# Reading a minibinder's interface with a DUF2442 protein

The starting design is a 91-residue minibinder that lays four β-strands and a loop against a largely helical surface of its target, a bacterial DUF2442 domain-containing protein.

Target sequence: MEKVLEAIPMEAYRIRVRLESGLEGIFDMSPYLNGPAFHELKDPVYFKQVRPEGCGITWPHEQDISADTILCDILATQAEGVLSKKSQDR

Starting design: GKIIAIAELEVNGVKITVTFEFDEDNPERRVTVTLPDGKTLEIRAKLVLLPKDGKLYIRIIVRDKDGNTSFFNGIKENDNFVFSLIKIVKN

Predicted structure:
């Protein structure tokens, strides 16, 4: 199982994470905020209370996101950048 | 049902092909590959439904014996998953 070692809240609902696998990246929480499970995170003061917990990140009222979702999101976002650069080189 | 993915990966200059078979109850697979020089690669693949877009991805983590880790992203194009190396973390 993938573990989150560090979760540091940033501006614009982003979180800098460091995973046990060695990946460090920025996880963008903003696409999730309109869902019922995460609407409370729109409060910036509450958002900053994120912490690592086991194989994910959590907030005080038990909003949870798994490490594998975080990792996949970061890799998928970076893959979009790679493909976009290839298109621009044409 | 089952999802079969053929991953053509290049790790440390060596090309490998690994087939993963994921099922509904176990979306994670772990494989050890022994290279011709006797060194091994530990490969962990997981099928992930990403909530923000509702799409299926396969994330692959490859660790060599020197502690280097390679990260691949697999996305379905037509009927097959296509894998790209995204990041290498050196030990």
């Amino acid at each position: 199982m993938e573990k989150v070692l560090e979760a540091i809240p940033m501006e614009a609902y982003r979180i800098r994470v460091r995973l046990e696998s060695g990946l460090e990246g920025i996880f963008d929480m903003s696409p999730y905020l309109n869902g019922p499970a995460f609407h409370e995170l729109k409060d910036p003061v509450y958002f900053k209370q994120v912490r690592p917990e086991g194989c994910g990140i959590t907030w005080p009222h038990e909003q949870d996101i798994s490490a594998d979702t975080i990792l996949c999101d970061i890799l998928a976002t970076q893959a979009e950048g790679v493909l976009s650069k290839k298109s621009q080189d044409r | 049902g089952k999802i079969i993915a053929i991953a053509e990966l290049e790790v440390n200059g060596v090309k490998i092909t690994v087939t993963f078979e994921f099922d509904e109850d176990n979306p994670e697979r772990r494989v050890t590959v022994t290279l011709p020089d006797g060194k091994t690669l530990e490969i962990r693949a997981k099928l992930v439904l990403l909530p923000k877009d509702g799409k299926l991805y396969i994330r692959i983590i490859v660790r060599d014996k020197d502690g280097n880790t390679s990260f691949f992203n697999g996305i379905k194009e037509n009927d097959n998953f296509v894998f790209s190396l995204i990041k290498i973390v050196k030990n």

Every structure and outcome here comes from computation, and no affinity is measured.

The binder's Val48, Leu50, Tyr57, Ile61, Phe71, Asn73 and Ile86 line the target helix that runs from Asp68 to Ala79, where Leu71, Cys72 and Leu75 form a nonpolar patch. Binder Lys46 and Arg59 make salt bridges with target Asp68. In the binder's loop, Pro51 and Lys52 rest against target Tyr32, and the lysine also pairs with target Asp73.

Each variant carries one edit to the binder and is compared with the baseline, the best design so far.

## 1. Proline in place of Ile86

Problem: Is predicted binding preserved with proline in place of Ile86?

Solution: No, it is greatly reduced. On strand 7, the isoleucine meets target Leu75, Gln78 and Ala79, while the proline variant cannot be placed reliably on the target. Proline lacks a backbone NH and restricts the chain's geometry, so it may distort the strand.

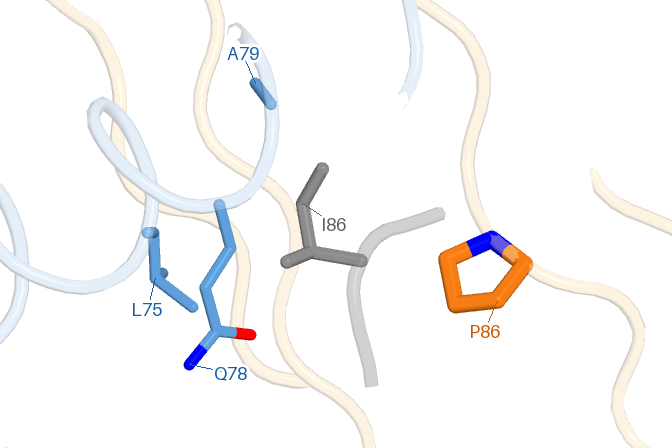
Proline (orange) in place of Ile86 (gray), laid onto the earlier design's pose, with target Leu75, Gln78 and Ala79 in blue. Only one of the repeated predictions is pictured each time, with dashes for its possible hydrogen bonds; some don't hold up in repeat predictions, and the text doesn't count them.

## 2. Histidine in place of Leu50

Problem: Does histidine in place of Leu50 undermine what the baseline does well?

Solution: Yes, predicted binding suffers badly. This strand 4 leucine lies against target Asp73, and with histidine no dependable bound arrangement emerges. A flat, polar ring is probably a poor match for the space that leucine fills.

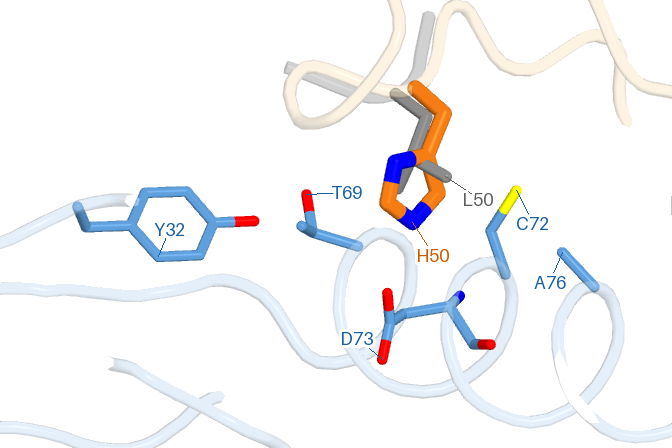
Histidine in place of Leu50, with target Tyr32, Thr69, Cys72, Asp73 and Ala76.

## 3. Valine in place of Lys87

Problem: Would skipping valine in place of Lys87 mean missing a better binder?

Solution: Yes, it is predicted to bind better, and it becomes the baseline. The strand 7 lysine only grazes target Leu23, Glu24 and Gln78, and valine just as lightly brushes Leu23, Leu75 and Gln78. Such faint contacts explain little. Valine favors β-strands, so it may steady this part of the binder.

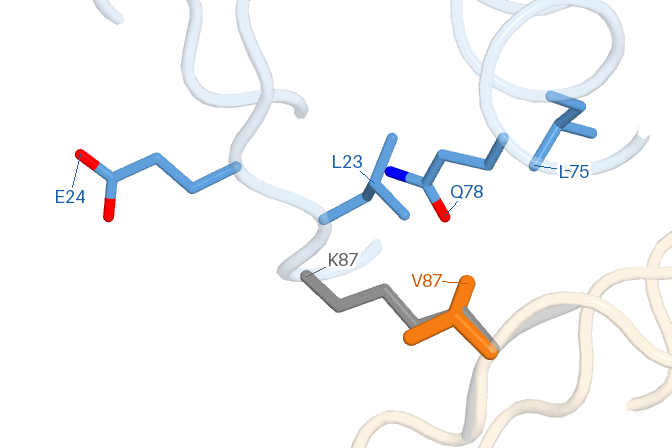
Valine in place of Lys87, with target Leu23, Glu24, Leu75 and Gln78.

## 4. Leucine in place of Ile86

Problem: Does the variant with leucine in place of Ile86 bind more tightly than the baseline?

Solution: No, computed binding is far weaker. Leucine still meets target Leu75 and Ala79 but loses Gln78, while binder Val87 settles against target Leu23. Isoleucine branches at the β-carbon and leucine one carbon farther out, so shape seems to matter here even when size and hydrophobicity hold steady.

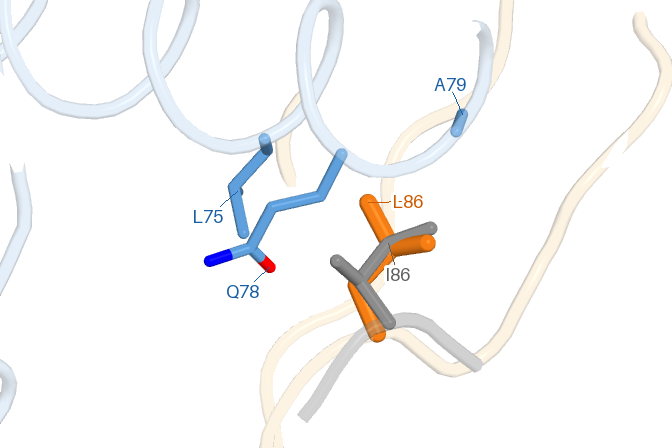
Leucine in place of Ile86, with target Leu75, Gln78 and Ala79.

## 5. Valine in place of Arg59

Problem: How should valine in place of Arg59 rank against the baseline?

Solution: Far above it in predicted binding, so Val59 joins Val87 in the baseline. From strand 5, arginine forms a salt bridge with target Asp68 and leans on Leu71. Valine gives up the bridge and nestles among target Leu71, Cys72 and Leu75. Meanwhile, binder Val48 gains contact with target Asp68, and binder Ile61 parts from target Leu71. Fitting a long, charged side chain beside this nonpolar patch may cost more than its salt bridge repays.

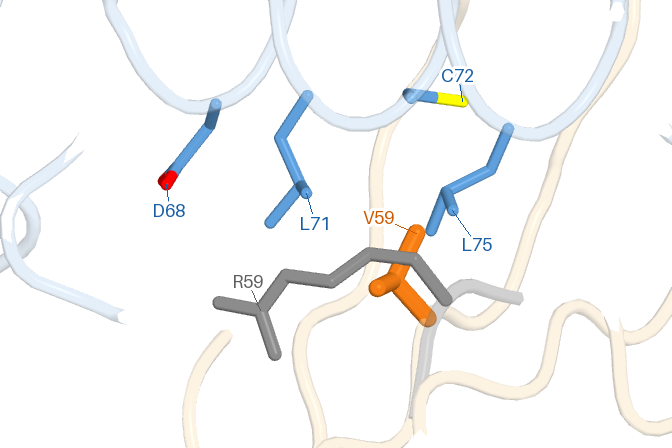
Valine in place of Arg59, with target Asp68, Leu71, Cys72 and Leu75.

## 6. Histidine in place of Tyr57

Problem: Is binding preserved with histidine in place of Tyr57?

Solution: Yes, it is essentially preserved in the prediction, and a tie leaves the baseline as it is. The strand 5 tyrosine covers target Cys72 and Ala76, whereas histidine reaches only Cys72. A smaller aromatic ring appears to be enough.

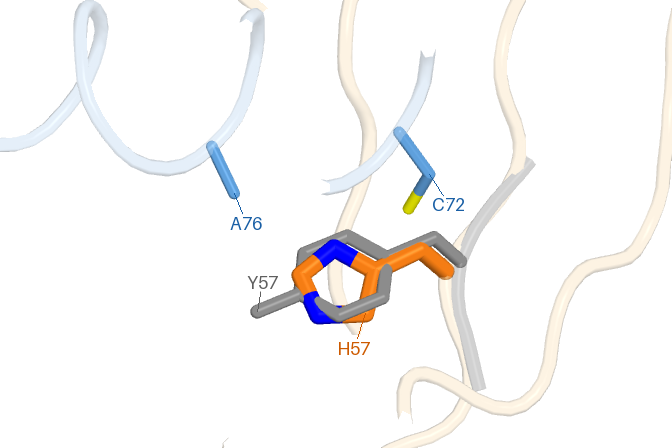
Histidine in place of Tyr57, with target Cys72 and Ala76.

## 7. Valine in place of Ile86

Problem: Does valine in place of Ile86 undermine the baseline's predicted binding?

Solution: No, it keeps pace, though it is not carried forward. In this baseline the isoleucine rests on target Leu75, and valine meets both Leu75 and Gln78. Valine shares the β-branching that leucine and proline lack, which suggests that this is the feature the position needs.

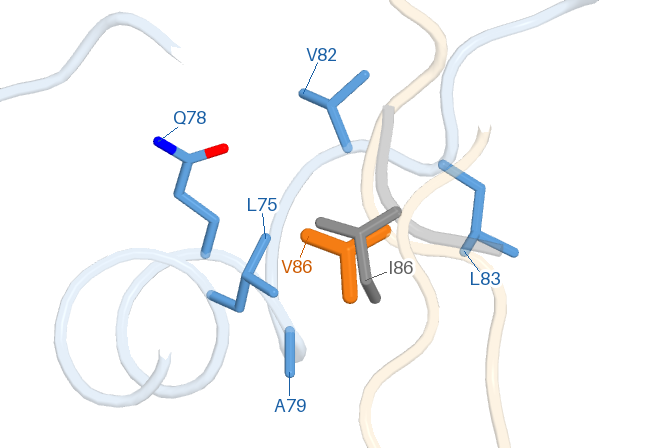
Valine in place of Ile86, with target Leu75, Gln78, Ala79, Val82 and Leu83.

## 8. Isoleucine in place of Leu9

Problem: If isoleucine in place of Leu9 is dropped from the panel, is a better binder lost?

Solution: No, expected binding is about the same. Neither side chain makes lasting contact with the target from strand 1. Binder Lys46 picks up a contact with target Leu71, to no evident advantage.

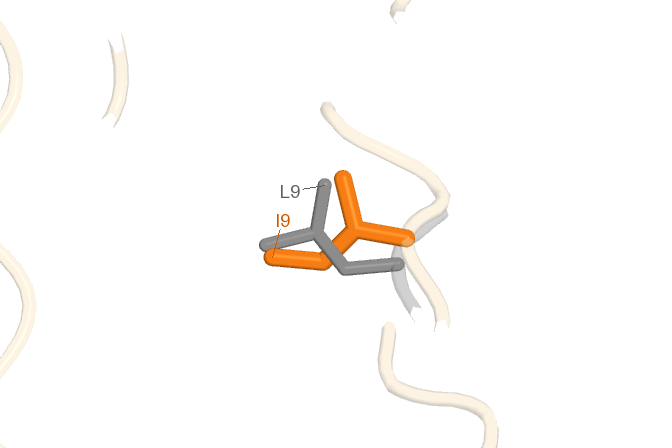
Isoleucine in place of Leu9, with no target residue near enough to draw.

## 9. Threonine in place of Tyr57

Problem: Does threonine in place of Tyr57 give tighter binding than the baseline?

Solution: No, modelled binding is much weaker. Like histidine, threonine keeps target Cys72 and loses Ala76, so the contact partners alone cannot explain their different outcomes. A ring may cover the helix surface in a way that a short, branched side chain cannot.

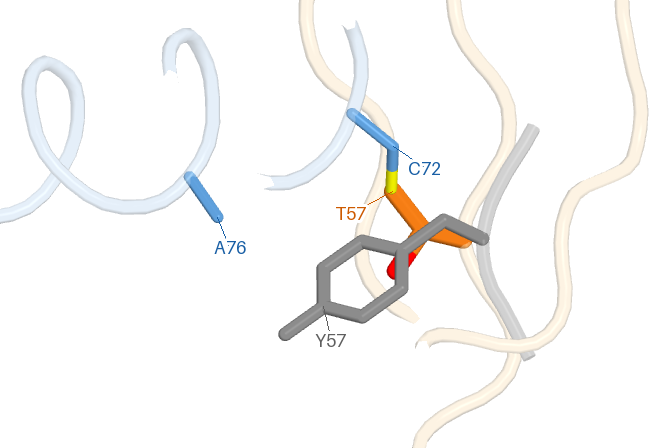
Threonine in place of Tyr57, with target Cys72 and Ala76.

## 10. Serine in place of Val59

Problem: Where does serine in place of Val59 rank against the baseline?

Solution: Level with it in predicted binding, so Val59 stays. Serine only skims target Leu71, Cys72 and Leu75, which valine contacts closely, but its neighbors seem to compensate. Binder Ile61 returns to target Leu71, while binder Asn73 meets target Leu75 and hydrogen-bonds to the backbone of Cys72. Since both small residues serve, the earlier gain probably owes more to removing arginine than to valine's own contacts.

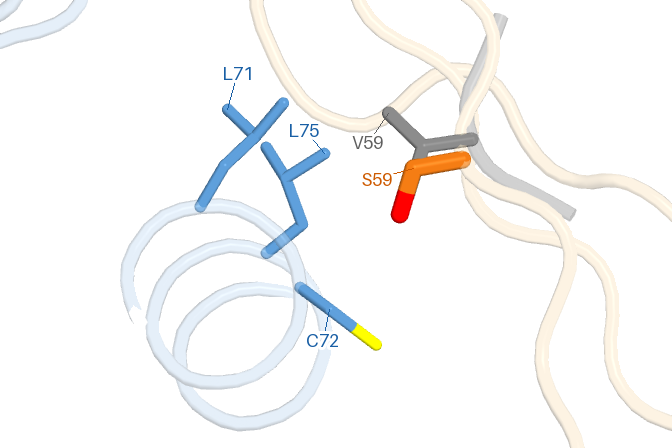
Serine in place of Val59, with target Leu71, Cys72 and Leu75.

## 11. Glutamate in place of Arg44

Problem: Is binding preserved with glutamate in place of Arg44?

Solution: Yes, computed binding is essentially preserved, and the baseline stands. The strand 4 arginine brushes target Glu2 and Ser21, and glutamate only just reaches target Met1. Reversing a charge probably matters little this far out on the rim.

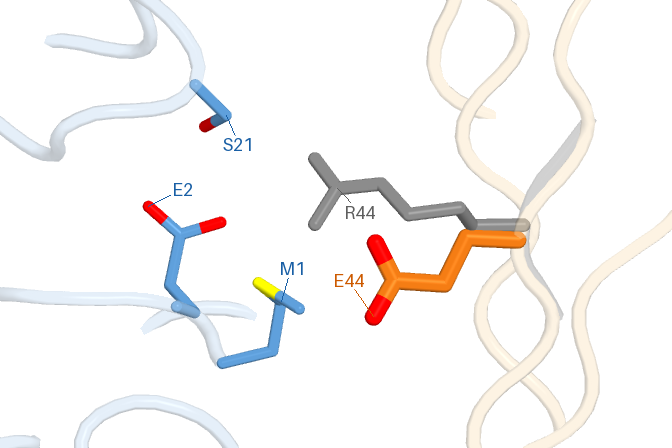
Glutamate in place of Arg44, with target Met1, Glu2 and Ser21.

## 12. Tyrosine in place of Glu28

Problem: Does tyrosine in place of Glu28 undermine what the baseline achieves?

Solution: No, it keeps pace in the prediction without displacing the baseline. From strand 3, glutamate hardly reaches target Met1. Tyrosine lies against target Met1 and Asp68 and hydrogen-bonds to the latter. Added contacts need not help, perhaps because an exposed hydrogen bond merely replaces one with water.

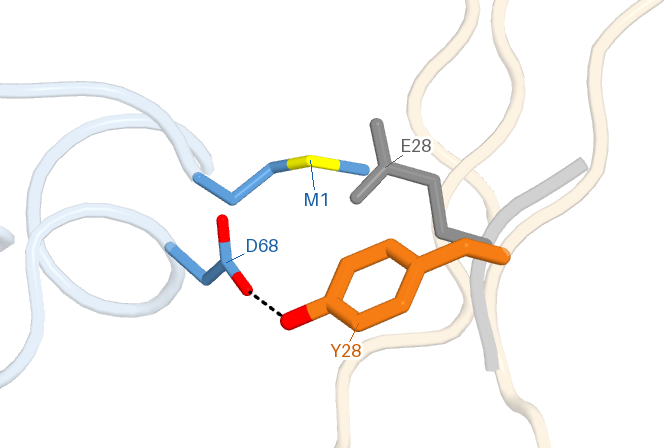
Tyrosine in place of Glu28, with target Met1 and Asp68.

## 13. Asparagine in place of Lys52

Problem: Would leaving out asparagine in place of Lys52 mean missing a better binder?

Solution: No, predicted binding declines. Both side chains sit against target Pro31 and Tyr32, but only lysine adds a salt bridge to target Asp73 and a hydrogen bond to Thr77. Asparagine is shorter and neutral, and losing those links likely loosens the loop's hold.

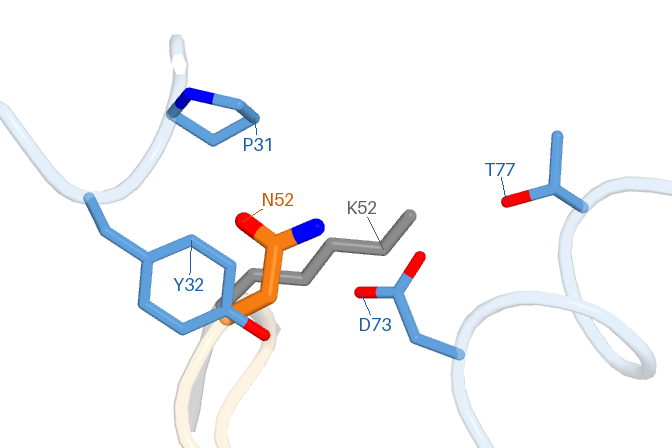
Asparagine in place of Lys52, with target Pro31, Tyr32, Asp73 and Thr77.

## 14. Isoleucine in place of Leu50

Problem: Does the variant with isoleucine in place of Leu50 bind more tightly than the baseline?

Solution: No, it is expected to bind far more weakly. Leucine fits against target Cys72 and Asp73, whereas the isoleucine variant's position on the target is uncertain. The β-branching that seems to suit position 86 may be the wrong shape for this site.

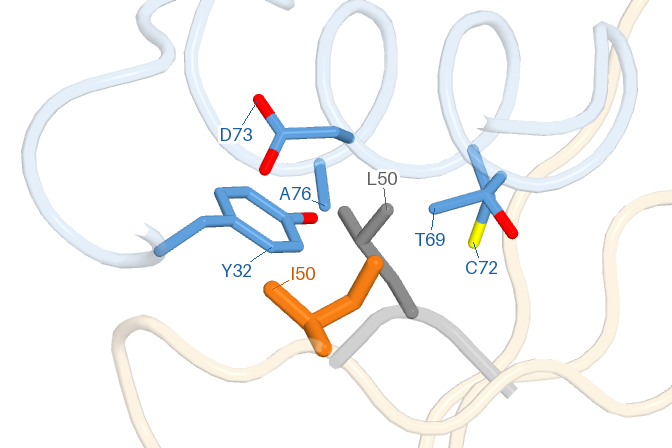
Isoleucine in place of Leu50, with target Tyr32, Thr69, Cys72, Asp73 and Ala76.

## 15. Glutamate in place of Tyr57

Problem: How should glutamate in place of Tyr57 rank against the baseline?

Solution: Far below it in modelled binding. No trustworthy complex emerges, so glutamate's contacts are unknown. The edit removes the ring over target Cys72 and Ala76 and brings negative charge toward an already acidic helix, and either change could hurt.

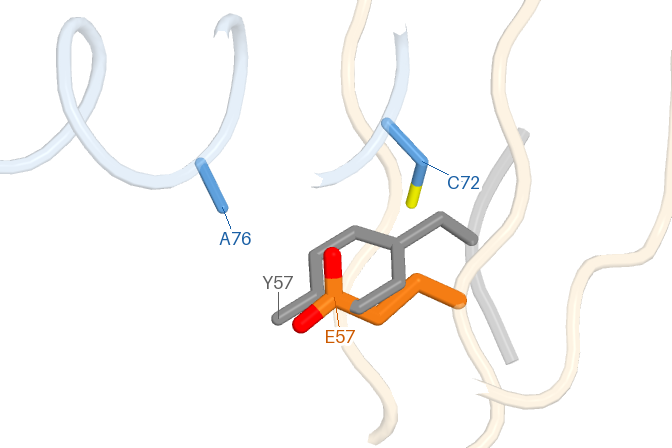
Glutamate in place of Tyr57, with target Cys72 and Ala76.

## 16. Aspartate in place of Pro51

Problem: Is predicted binding preserved with aspartate in place of Pro51?

Solution: No, it is reduced. Proline tucks against target Tyr32 and Thr69, while aspartate merely grazes Tyr32. New contacts from binder Ile61 and Asn73 to target Leu71 and Leu75, respectively, do not make up the difference. Proline probably supplies both a nonpolar surface and a stiffer loop.

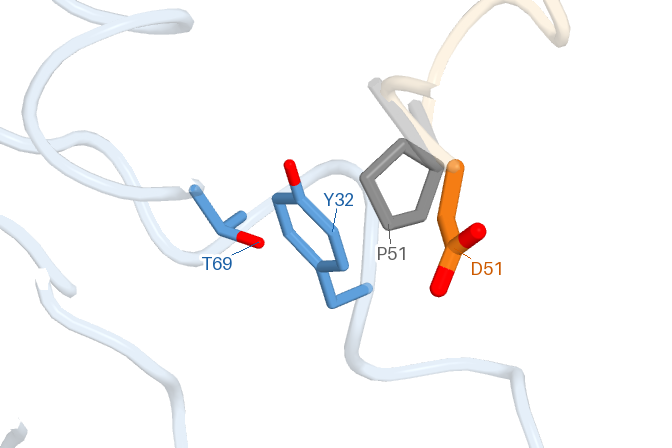
Aspartate in place of Pro51, with target Tyr32 and Thr69.

## 17. Phenylalanine in place of Lys52

Problem: Does phenylalanine in place of Lys52 undermine the baseline's predicted binding?

Solution: Yes, severely. Like asparagine, it keeps target Pro31 and Tyr32 but forfeits the polar links to Asp73 and Thr77, again suggesting that they matter. Binder Asn73 gains contact with target Leu75. The contacts do not explain the steeper fall, though a bulky ring may be harder to accommodate.

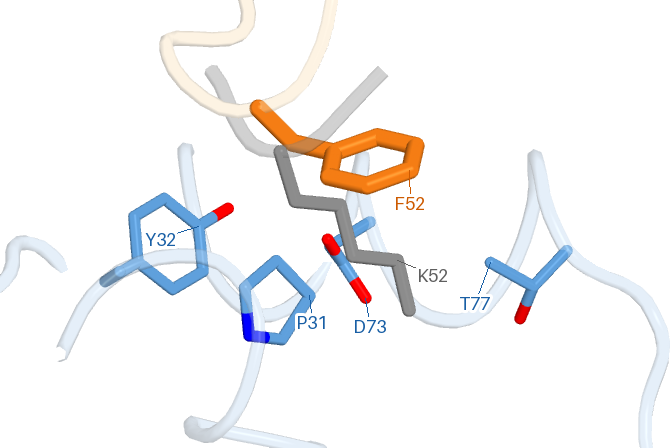
Phenylalanine in place of Lys52, with target Pro31, Tyr32, Asp73 and Thr77.

## 18. Phenylalanine in place of Leu50

Problem: Would passing over phenylalanine in place of Leu50 mean missing a better binder?

Solution: No, computed binding falls sharply. The ring keeps leucine's contacts with target Cys72 and Asp73 and adds Thr69, but binder Lys52 loses its hydrogen bond to target Thr77. The extra bulk may push the neighboring loop out of position.

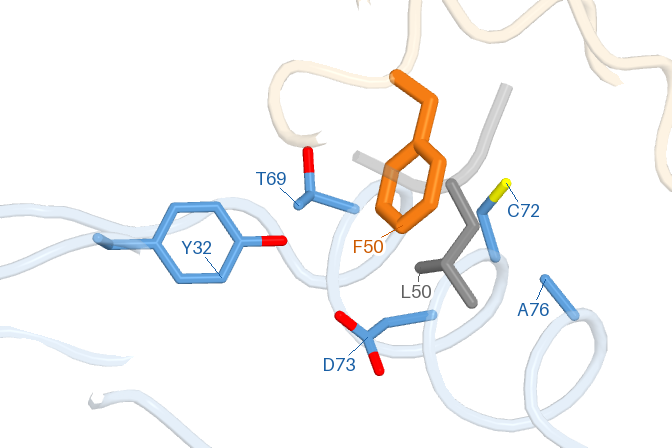
Phenylalanine in place of Leu50, with target Tyr32, Thr69, Cys72, Asp73 and Ala76.

## 19. Methionine in place of Phe72

Problem: Does methionine in place of Phe72 give tighter binding than the baseline?

Solution: No, predicted binding is far weaker. Either residue only brushes target Leu75 from strand 6, but contacts shift elsewhere. Binder Ile86 loses target Leu75 and binder Val89 loses target Gly22, although binder Asn73 gains Leu75. Phenylalanine may act indirectly, bracing the fold that presents strand 7.

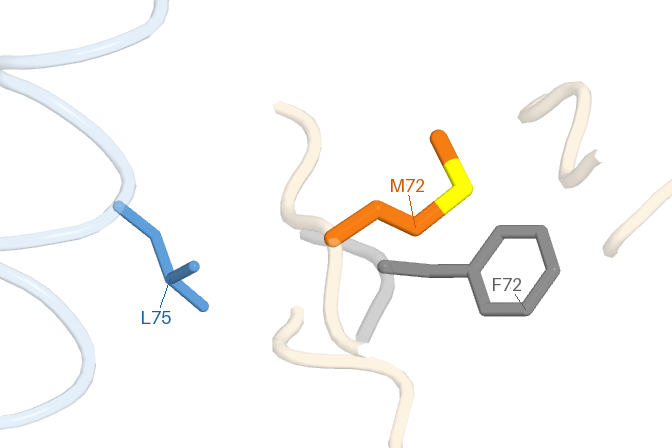
Methionine in place of Phe72, with target Leu75.

## What this target wants from a binder

The best design overall is variant 5, with valine in place of both Arg59 and Lys87. It ranks far above the start in predicted binding, and its interface is modelled with confidence.

Final design: GKIIAIAELEVNGVKITVTFEFDEDNPERRVTVTLPDGKTLEIRAKLVLLPKDGKLYIVIIVRDKDGNTSFFNGIKENDNFVFSLIVIVKN

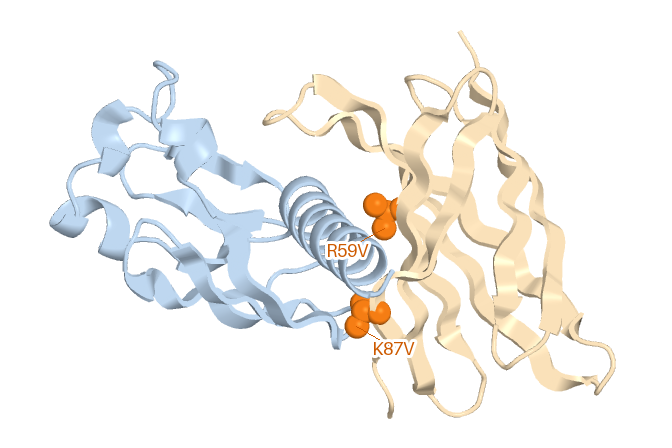
The whole final complex, with the target pale blue, the binder pale orange and its edited side chains, Val59 and Val87, as orange spheres.

Over the target's Leu71, Cys72 and Leu75, the predictions favor a small, uncharged residue at binder position 59, valine or serine, and an aromatic ring at 57, tyrosine or histidine. Position 50 favors leucine over every alternative tried. On strand 7, they favor β-branched isoleucine or valine at 86 and valine over lysine at 87, with binder Phe72 as a likely support.

In the binder's loop, they favor Pro51 against target Tyr32, and Lys52 reaching target Asp73 and Thr77. Binder Lys46, Val48, Phe71 and Val89 complete the modelled interface, but their preferences are untested.

The predictions argue against arginine at 59, threonine or glutamate at 57, aspartate at 51, and asparagine or phenylalanine at 52. They also warn against treating hydrophobic residues as interchangeable: isoleucine or phenylalanine at 50, methionine at 72 and leucine at 86 all look like mild edits, yet each carries a large predicted cost.